# Reading a nanobody interface on a helix-turn-helix protein

The target is a helix-turn-helix domain-containing protein from a Chloroflexota bacterium, possibly just one domain of it. The binder is a nanobody, with three variable loops (CDR1 to CDR3) on a framework.

Target sequence: MQRTARTDPPRMVTVGEASQILHVHPNTLRKWSDQGLIPSYRIGQRRDRRFAVEDLLAFLERGGNGMED

Starting nanobody: QVQLQESGGGLVQAGDSLRLSCAASGRTDDIVAMGWFRQAPGKEREFVAGILWDNGRTHYADFVKGRFTISRDNVKNTVYLQMNSLKPEDTAVYYCAALLIPEGYRPGSAKLYWGQGTQVTVSS

The two are predicted to dock like this:
């Protein structure tokens, strides 16, 4: 209904959602994140991996769908 | 539930310009980003340009090299792609995409919507 006023994180998506946006397999995205090629964040007690929407766009800007040689 | 309607594609000569439009209708309050992708025959879909809805910040693929400009009209809920100095290698189906994230985001609730695509053909 209404947006909750928060000072907290940017808009975030899961590995599954981010992989669909980037058109890559989730395991590839996990590998890229582990290598530091794209920023990710861990949240909650299970430390679930999340990606900020703007970071995904910045990755695509750098040629994400073929960045790695 | 969002519907995306692309327009503006066509057949042009190398060096020409085209302006693509994509109008969003339906539940548009949840839009967080919109953009353009393209797919040429036999190739994988690739990112062209994107715009963040809340702050208007833009992102462009390297191959654009300043030839394309993404912009938006918040009143019409429409994004545009101005394509200048077109080359034959720009020939592709161009797809509008919108990323929606509902208030109170839950894992798996983000949704990516696609338009039907508009053909751009650039002859030499």
């Amino acid at each position: 209904m209404q947006r909750t006023a928060r000072t907290d994180p940017p808009r975030m998506v899961t590995v599954g959602e981010a992989s669909q946006i980037l058109h890559v397999h989730p395991n590839t995205l996990r590998k890229w994140s582990d290598q530091g090629l794209i920023p990710s964040y861990r949240i909650g007690q299970r430390r679930d991996r999340r990606f900020a929407v703007e970071d995904l766009l910045a990755f695509l800007e750098r040629g994400g769908n073929g960045m790695e040689d | 539930q969002v519907q995306l309607q692309e327009s503006g594609g066509g057949l042009v000569q190398a060096g020409d310009s085209l302006r693509l439009s994509c109008a969003a209708s339906g539940r548009t309050d949840d839009i967080v980003a919109m953009g353009w992708f393209r797919q040429a025959p036999g190739k994988e879909r690739e990112f062209v340009a994107g715009i963040l809805w809340d702050n208007g910040r833009t992102h462009y693929a390297d191959f654009v090299k300043g030839r394309f400009t993404i912009s938006r009209d918040n009143v019409k809920n429409t994004v545009y792609l101005q394509m200048n100095s077109l080359k034959p290698e720009d020939t592709a189906v161009y797809y509008c995409a919108a990323l929606l994230i509902p208030e109170g985001y839950r894992p798996g609730s983000a949704k990516l919507y696609w338009g039907q695509g508009t053909q751009v053909t650039v002859s030499s």

The target's site includes a loop from Arg11 to Thr14, Arg50 on a strand, and two helical stretches. One presents Glu17, Gln20 and Ile21, and the other Val53, Glu54, Leu57, Ala58 and Leu60 to Arg62. Numbering is sequential along each chain and follows no antibody scheme.

All structures and effects on binding here are computed judgments of a modelled interface, not measurements. Each step makes substitutions in the current lead, the best nanobody so far, and is compared with it.

## Step 1: D54P and L112F

Problem: The binder's Asp54 in CDR2 has no steady target contact, while Leu112 in CDR3 rests against target Ile21. What happens with proline and phenylalanine in their places?

Solution: Predicted affinity is lower, and the model cannot place the variant confidently. Proline may strain the loop, or the ring may fit poorly beside Ile21. The starting design remains the lead.

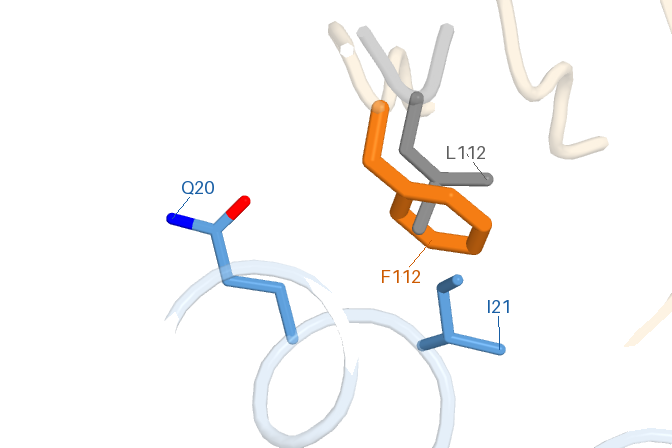
L112F beside target Gln20 and Ile21, with the old side chain gray, the new one orange and target residues blue. In every panel, a dashed line is a polar contact in that particular model; the text goes by what most predictions agree on, which may be fewer bonds.

## Step 2: D54S and P107L

Problem: Serine replaces the binder's Asp54, and leucine replaces CDR3's Pro107, which grazes target Thr14, Glu17 and Arg50. Do such marginal positions matter?

Solution: The pair is computed to be unfavorable, with no reliable pose. The sparse contacts do not explain this, though proline may help shape CDR3.

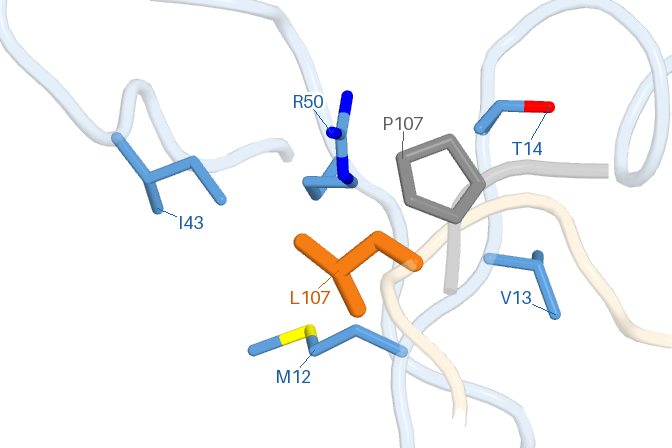
P107L laid onto the lead's pose, near target Val13, Thr14 and Arg50.

## Step 3: L52F and G108S

Problem: CDR2's Leu52 lies against target Glu54 and Leu57, and the backbone of CDR3's Gly108 hydrogen-bonds to target Glu17. How do larger residues fare at both?

Solution: The variant scores far below the lead and has no dependable placement. Phenylalanine could crowd the helix, or serine could disturb a turn suited to glycine.

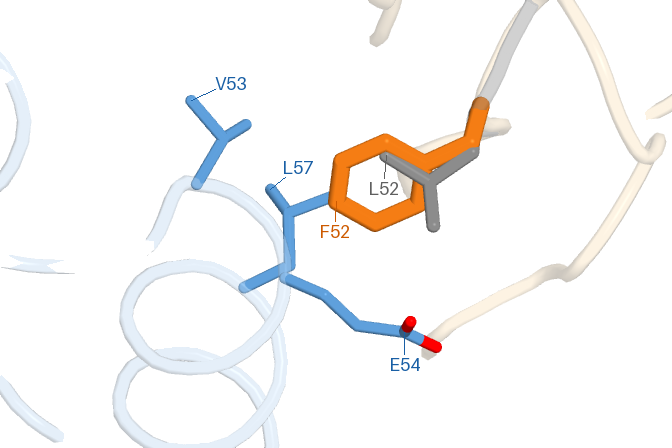
L52F laid onto the lead's pose, facing target Val53, Glu54 and Leu57.

## Step 4: H59I and E103Q

Problem: CDR2's His59 hydrogen-bonds to target Glu54 and Glu61 and touches Leu57 and Ala58 between them. CDR3's Glu103 has no steady partner. What do isoleucine and glutamine bring?

Solution: This nanobody is predicted to bind more weakly, and its pose is uncertain. Isoleucine's side chain cannot form histidine's hydrogen bonds, a plausible cause, although the substitutions are not separated.

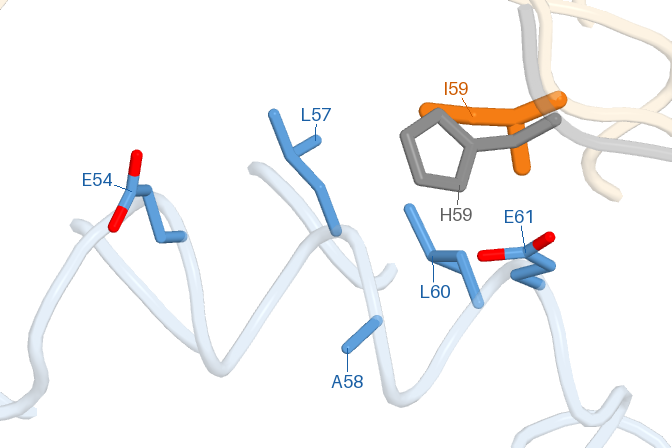
H59I among target Glu54, Leu57, Ala58 and Glu61.

## Step 5: Y105N and A110W

Problem: In CDR3, Tyr105 and the backbone of Ala110 hydrogen-bond to target Glu17, and both residues pack against it. What follows from shrinking one and enlarging the other?

Solution: The change is predicted to be highly damaging, leaving no trustworthy pose. Asparagine may fall short of the glutamate, and tryptophan may push the loop away.

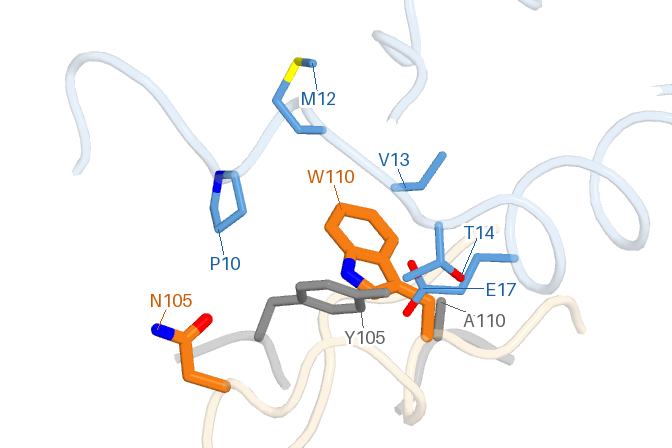
A110W and Y105N around target Met12, Thr14 and Glu17.

## Step 6: I31A, L52K and L99I

Problem: CDR1's Ile31 has no steady contact. The binder's Leu52 meets target Glu54 and Leu57, and CDR3's Leu99 covers target Ile21 and Val53. How do alanine, lysine and isoleucine compare?

Solution: The trio scores below the lead, without a confident placement. Lysine could in principle pair with Glu54, but its charge may suit Leu57 poorly. Isoleucine's different branching may also upset the packing.

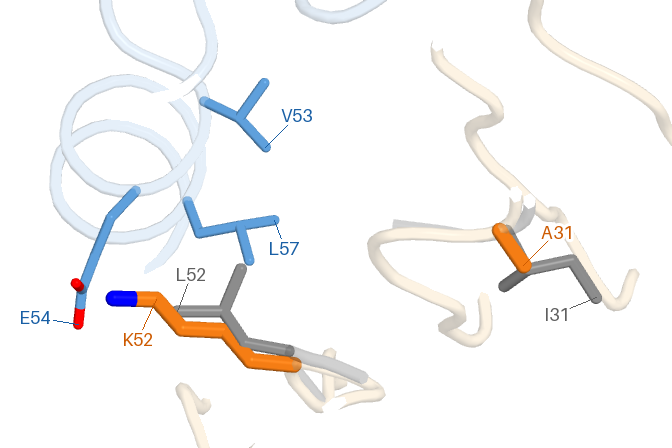
L52K and I31A laid onto the lead's pose, with target Val53, Glu54 and Leu57.

## Step 7: A33E and Y105R

Problem: CDR1's Ala33 just reaches target Val53, and the binder's Tyr105 bonds to target Glu17. What if both become charged?

Solution: Predicted affinity is much lower, and no convincing pose emerges. A glutamate beside a hydrophobic surface is one likely cost, but arginine's share is unknown.

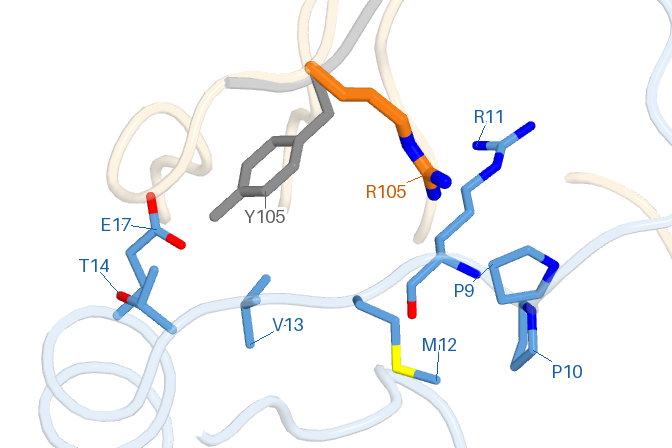
Y105R laid onto the lead's pose, near target Pro9 to Thr14 and Glu17.

## Step 8: A33V

Problem: The binder's Ala33, in faint contact with target Val53, becomes valine. What do two extra carbons do?

Solution: The substitution is computed to be favorable and enters the current lead. Val33 packs against target Leu57, while the binder's His59 loses contact with target Ala58. Valine probably fills hydrophobic space that alanine leaves open.

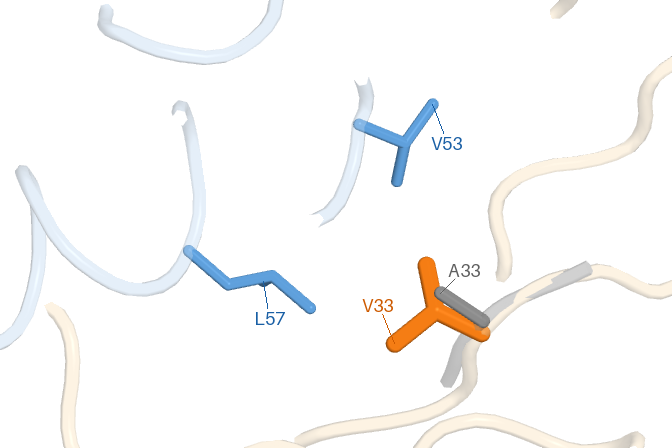
A33V next to target Val53 and Leu57.

## Step 9: L52W

Problem: The binder's Leu52 sits against target Glu54 and Leu57. How does tryptophan perform there?

Solution: Binding is predicted to be much weaker, and the complex cannot be modelled with confidence. This lone substitution suggests a tight space, consistent with the phenylalanine variant in step 3.

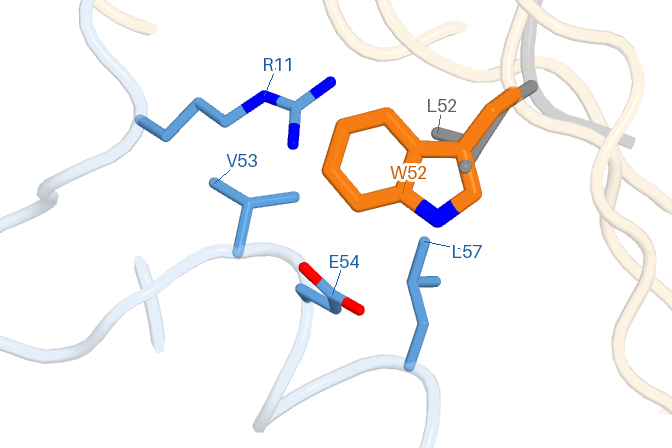
L52W with target Arg11, Val53, Glu54 and Leu57.

## Step 10: G104V

Problem: CDR3's Gly104 makes no lasting target contact. What does valine change?

Solution: It is predicted to be tolerated, scoring about level with the lead, and is not carried forward. Val104 also finds no partner, which probably explains the indifference. Elsewhere, framework Phe47 gains contact with target Glu61.

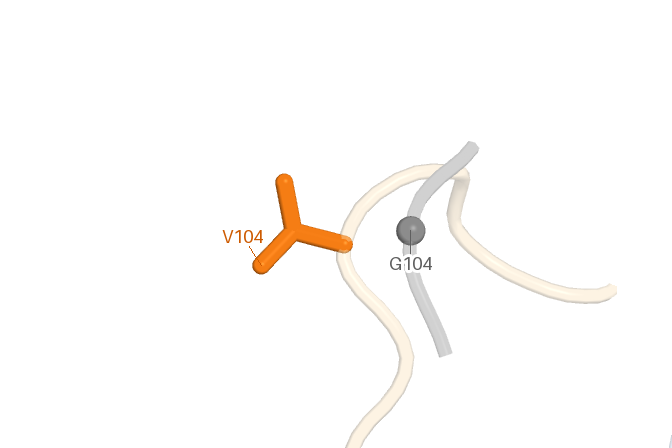
G104V, with no target residue close enough to draw.

## Step 11: T58S, I101S and Y105W

Problem: In the current lead, Thr58 brushes target Glu61, Ile101 lightly meets target Val13 and Val53, and Tyr105 now lies on target Met12. How do two serines and a tryptophan fare?

Solution: The combination scores below the lead. Ser58 keeps its faint contact, Ser101 has no steady one, and Trp105 settles on target Pro9. Lost hydrophobic cover or the relocated ring could be responsible.

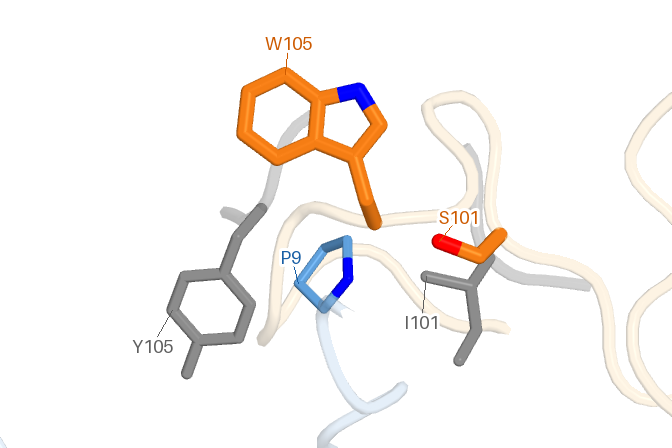
Y105W and I101S near target Pro9, with the old binder laid onto the new pose.

## Step 12: D54R and P107V

Problem: The lead's Asp54 now forms a salt bridge with target Arg11, and Pro107 skims target Thr14, Glu17 and Arg50. What comes of arginine and valine?

Solution: The pair is computed to be strongly unfavorable, with no reliable pose. Charge reversal could turn attraction to Arg11 into repulsion. However, steps 1 and 2 also lose ground on replacing Asp54 when it has no steady partner, so loop shape may matter too.

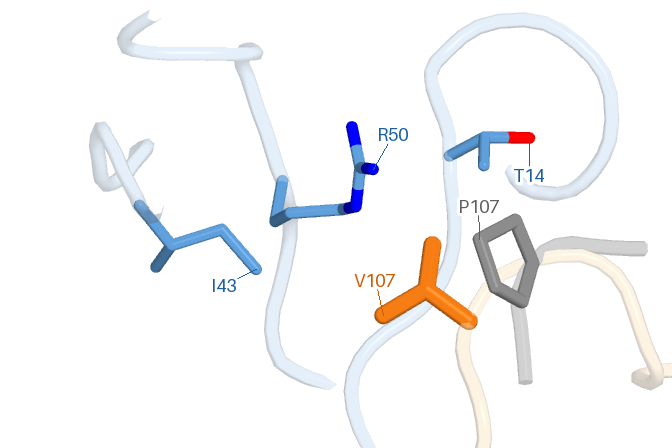
P107V near target Thr14, Ile43 and Arg50.

## Step 13: V32T, E103R and Y105R

Problem: CDR1's Val32 leans on target Arg11. The binder's Glu103 has no steady contact, and Tyr105 rests on target Met12. What is the effect of a threonine and two arginines?

Solution: The variant is predicted to bind more tightly and becomes the current lead. Thr32 keeps the packing on Arg11 and adds a hydrogen bond, while the binder's Ile101 gains contact with target Val13. Arg103 lies against Arg11 despite their like charges, and Arg105 has no steady partner.

Threonine's hydroxyl is an appealing explanation, but none of the three is isolated. Y105R also appears in step 7, so its value cannot be read from either combination.

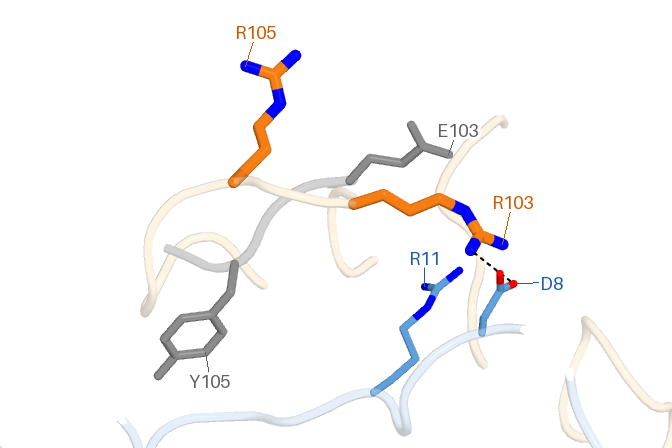
Y105R and E103R near target Asp8 and Arg11, with the old binder laid onto the new pose.

## Step 14: R57E

Problem: CDR2's Arg57 forms a salt bridge with target Glu54. How much does its charge matter?

Solution: Predicted affinity falls sharply. Glu57 makes no steady contact, most likely because an attractive pair has become two negative charges.

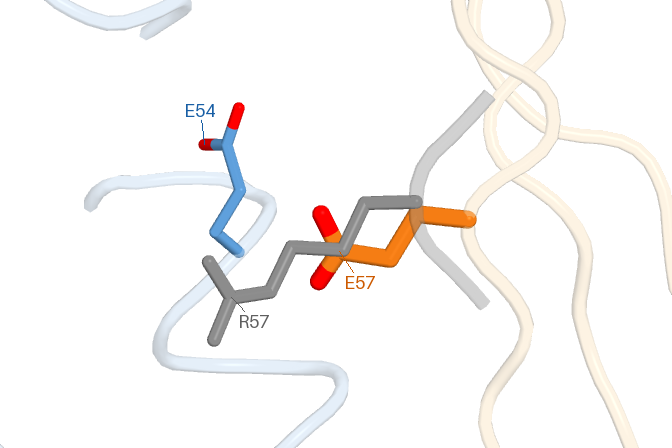
R57E opposite target Glu54.

## Step 15: G104R and R105Y

Problem: Neither Gly104 nor Arg105 in the binder holds a target contact. What if arginine moves one position earlier and tyrosine returns?

Solution: The pair is predicted to be advantageous and joins the current lead. Tyr105 hydrogen-bonds to the target's Thr14 backbone and to Glu17, and packs against the latter. Arg104 has no steady partner, and the binder's Arg103 stops packing on target Arg11. The contacts point toward tyrosine, though arginine may help indirectly.

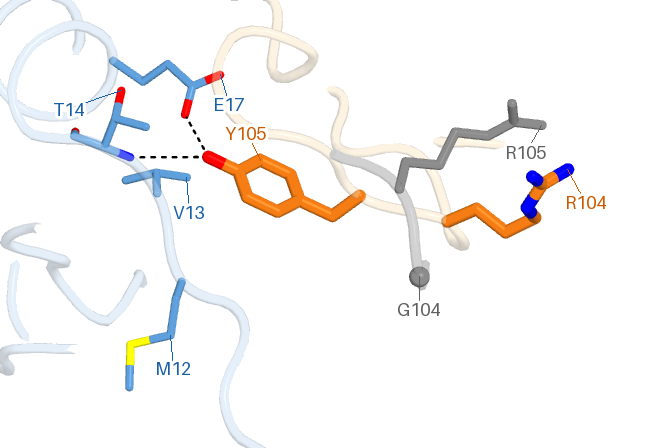
R105Y and G104R beside target Met12, Val13, Thr14 and Glu17.

## Step 16: T32D, Y105L and A110Y

Problem: The binder's Thr32 bonds to target Arg11, Tyr105 to target Thr14 and Glu17, and the Ala110 backbone to Glu17. How do aspartate, leucine and tyrosine serve instead?

Solution: The design scores far below the lead, and its placement is unreliable. Aspartate might attract Arg11, but leucine lacks tyrosine's hydroxyl, and a ring at 110 may crowd Glu17, as suspected in step 5.

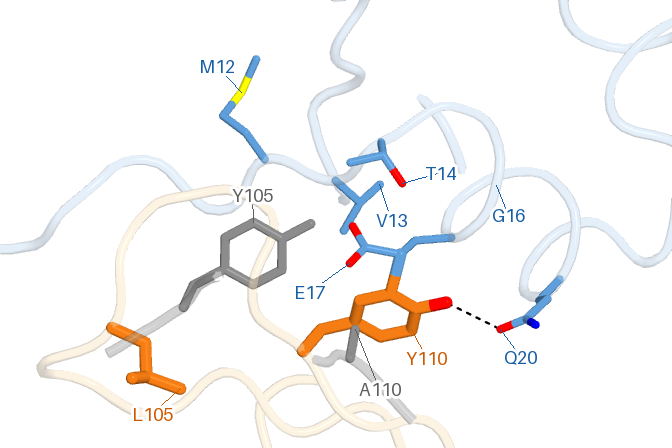
A110Y and Y105L around target Thr14, Glu17 and Gln20.

## Step 17: T32I, L99M and S109A

Problem: Besides the bond from the binder's Thr32 to target Arg11, this step involves Leu99, on target Ile21 and Val53, and Ser109, whose backbone bonds to target Glu17. Are isoleucine, methionine and alanine interchangeable with them?

Solution: Together they are predicted to be severely damaging, and no confident pose results. Isoleucine removes a bonding hydroxyl, methionine changes the packing shape, and alanine might alter the turn. Any could contribute.

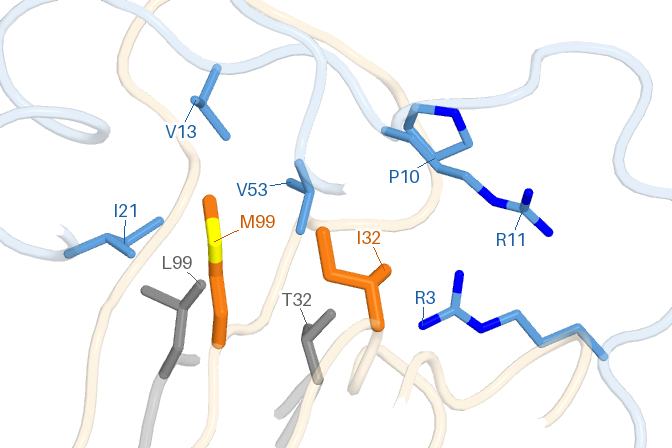
L99M and T32I with target Arg11, Val13, Ile21 and Val53.

## Step 18: P102H and R106K

Problem: In CDR3, Pro102 only grazes target Arg11, and Arg106 only grazes target Glu17. What do histidine and lysine do?

Solution: The variant is predicted to bind more weakly. His102 has no steady contact, and Lys106 stays at the fringe of Glu17. These small differences do not account for the result.

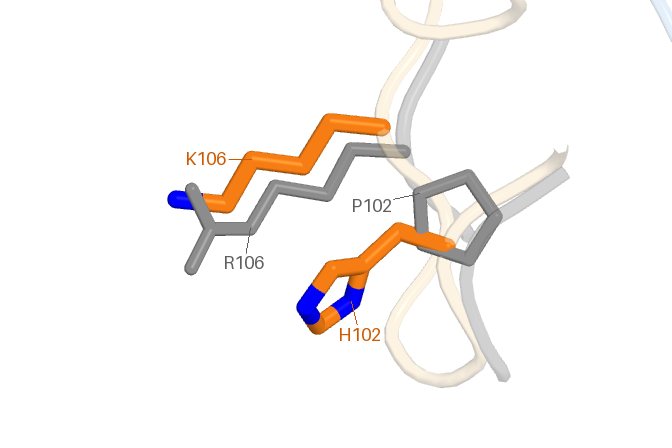
R106K and P102H, with no target residue close enough to draw.

## Step 19: Y105T and G108I

Problem: The binder's Tyr105 bonds to target Thr14 and Glu17, and the Gly108 backbone bonds to Glu17. How do two branched side chains compare?

Solution: Predicted affinity is far lower. Thr105 has no steady contact, and Ile108 merely brushes target Met12 and Glu17. The binder's Ile101 loses a backbone hydrogen bond to target Arg11, although Arg57 gains packing on target Glu54. Threonine is probably too short, and isoleucine may distort the turn.

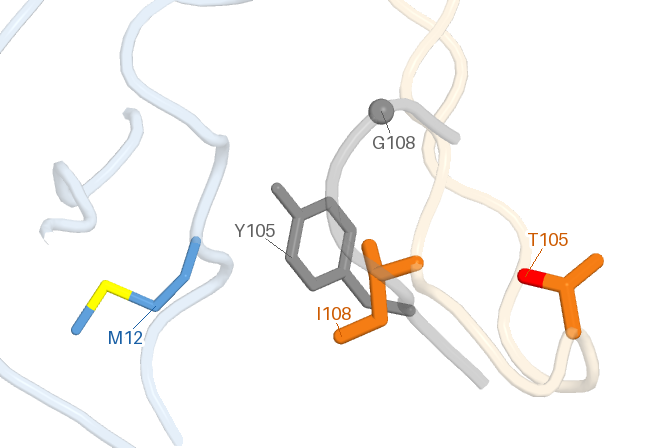
Y105T and G108I near target Met12, with the old binder laid onto the new pose.

## The resulting design

The best design is the lead from step 15. It carries V32T, A33V, E103R and G104R, with the original Tyr105 restored. It scores far above the start, and its predicted interface is moderately confident.

Final nanobody: QVQLQESGGGLVQAGDSLRLSCAASGRTDDITVMGWFRQAPGKEREFVAGILWDNGRTHYADFVKGRFTISRDNVKNTVYLQMNSLKPEDTAVYYCAALLIPRRYRPGSAKLYWGQGTQVTVSS

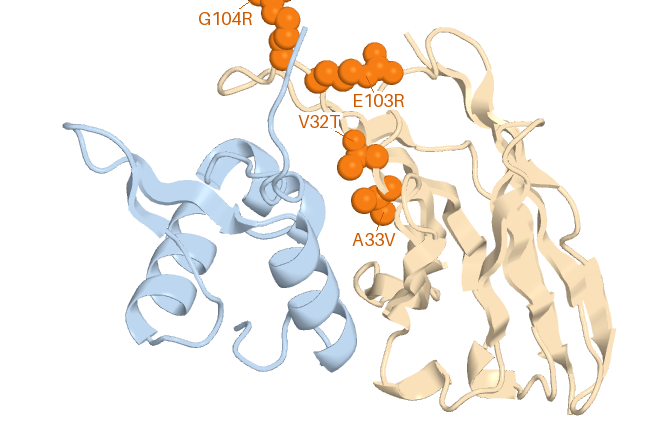
The final complex, with the target pale blue, the binder pale orange and side chains that differ from the start as orange spheres.

## What the predictions favor against this target

The target's hydrophobic surface favors closely fitted side chains. Binder Val33, Phe47, Leu52 and His59 surround target Leu57, and Leu99 covers target Ile21 and Val53. Valine at 33 is the only gain traced to a single substitution, while tryptophan at 52 is strongly disfavored.

The acidic helix calls for positive charge and hydrogen bonds. Keep binder Arg57 opposite target Glu54, and avoid glutamate there. Binder His59 and the backbone of framework Asp62 bond to target Glu61.

Target Glu17 is held by binder Tyr105 and the backbone of Gly108, Ser109 and Ala110. The predictions favor that tyrosine and small residues in the turn. Target Arg11 pairs with binder Thr32 and the Ile101 backbone. Arginines at 103 and 104 accompany gains, but their contacts do not show why.

Be cautious about enlarging binder positions 108 and 110 or replacing Asp54, Pro102 and Pro107. Those variants all score lower, although each carries other substitutions too.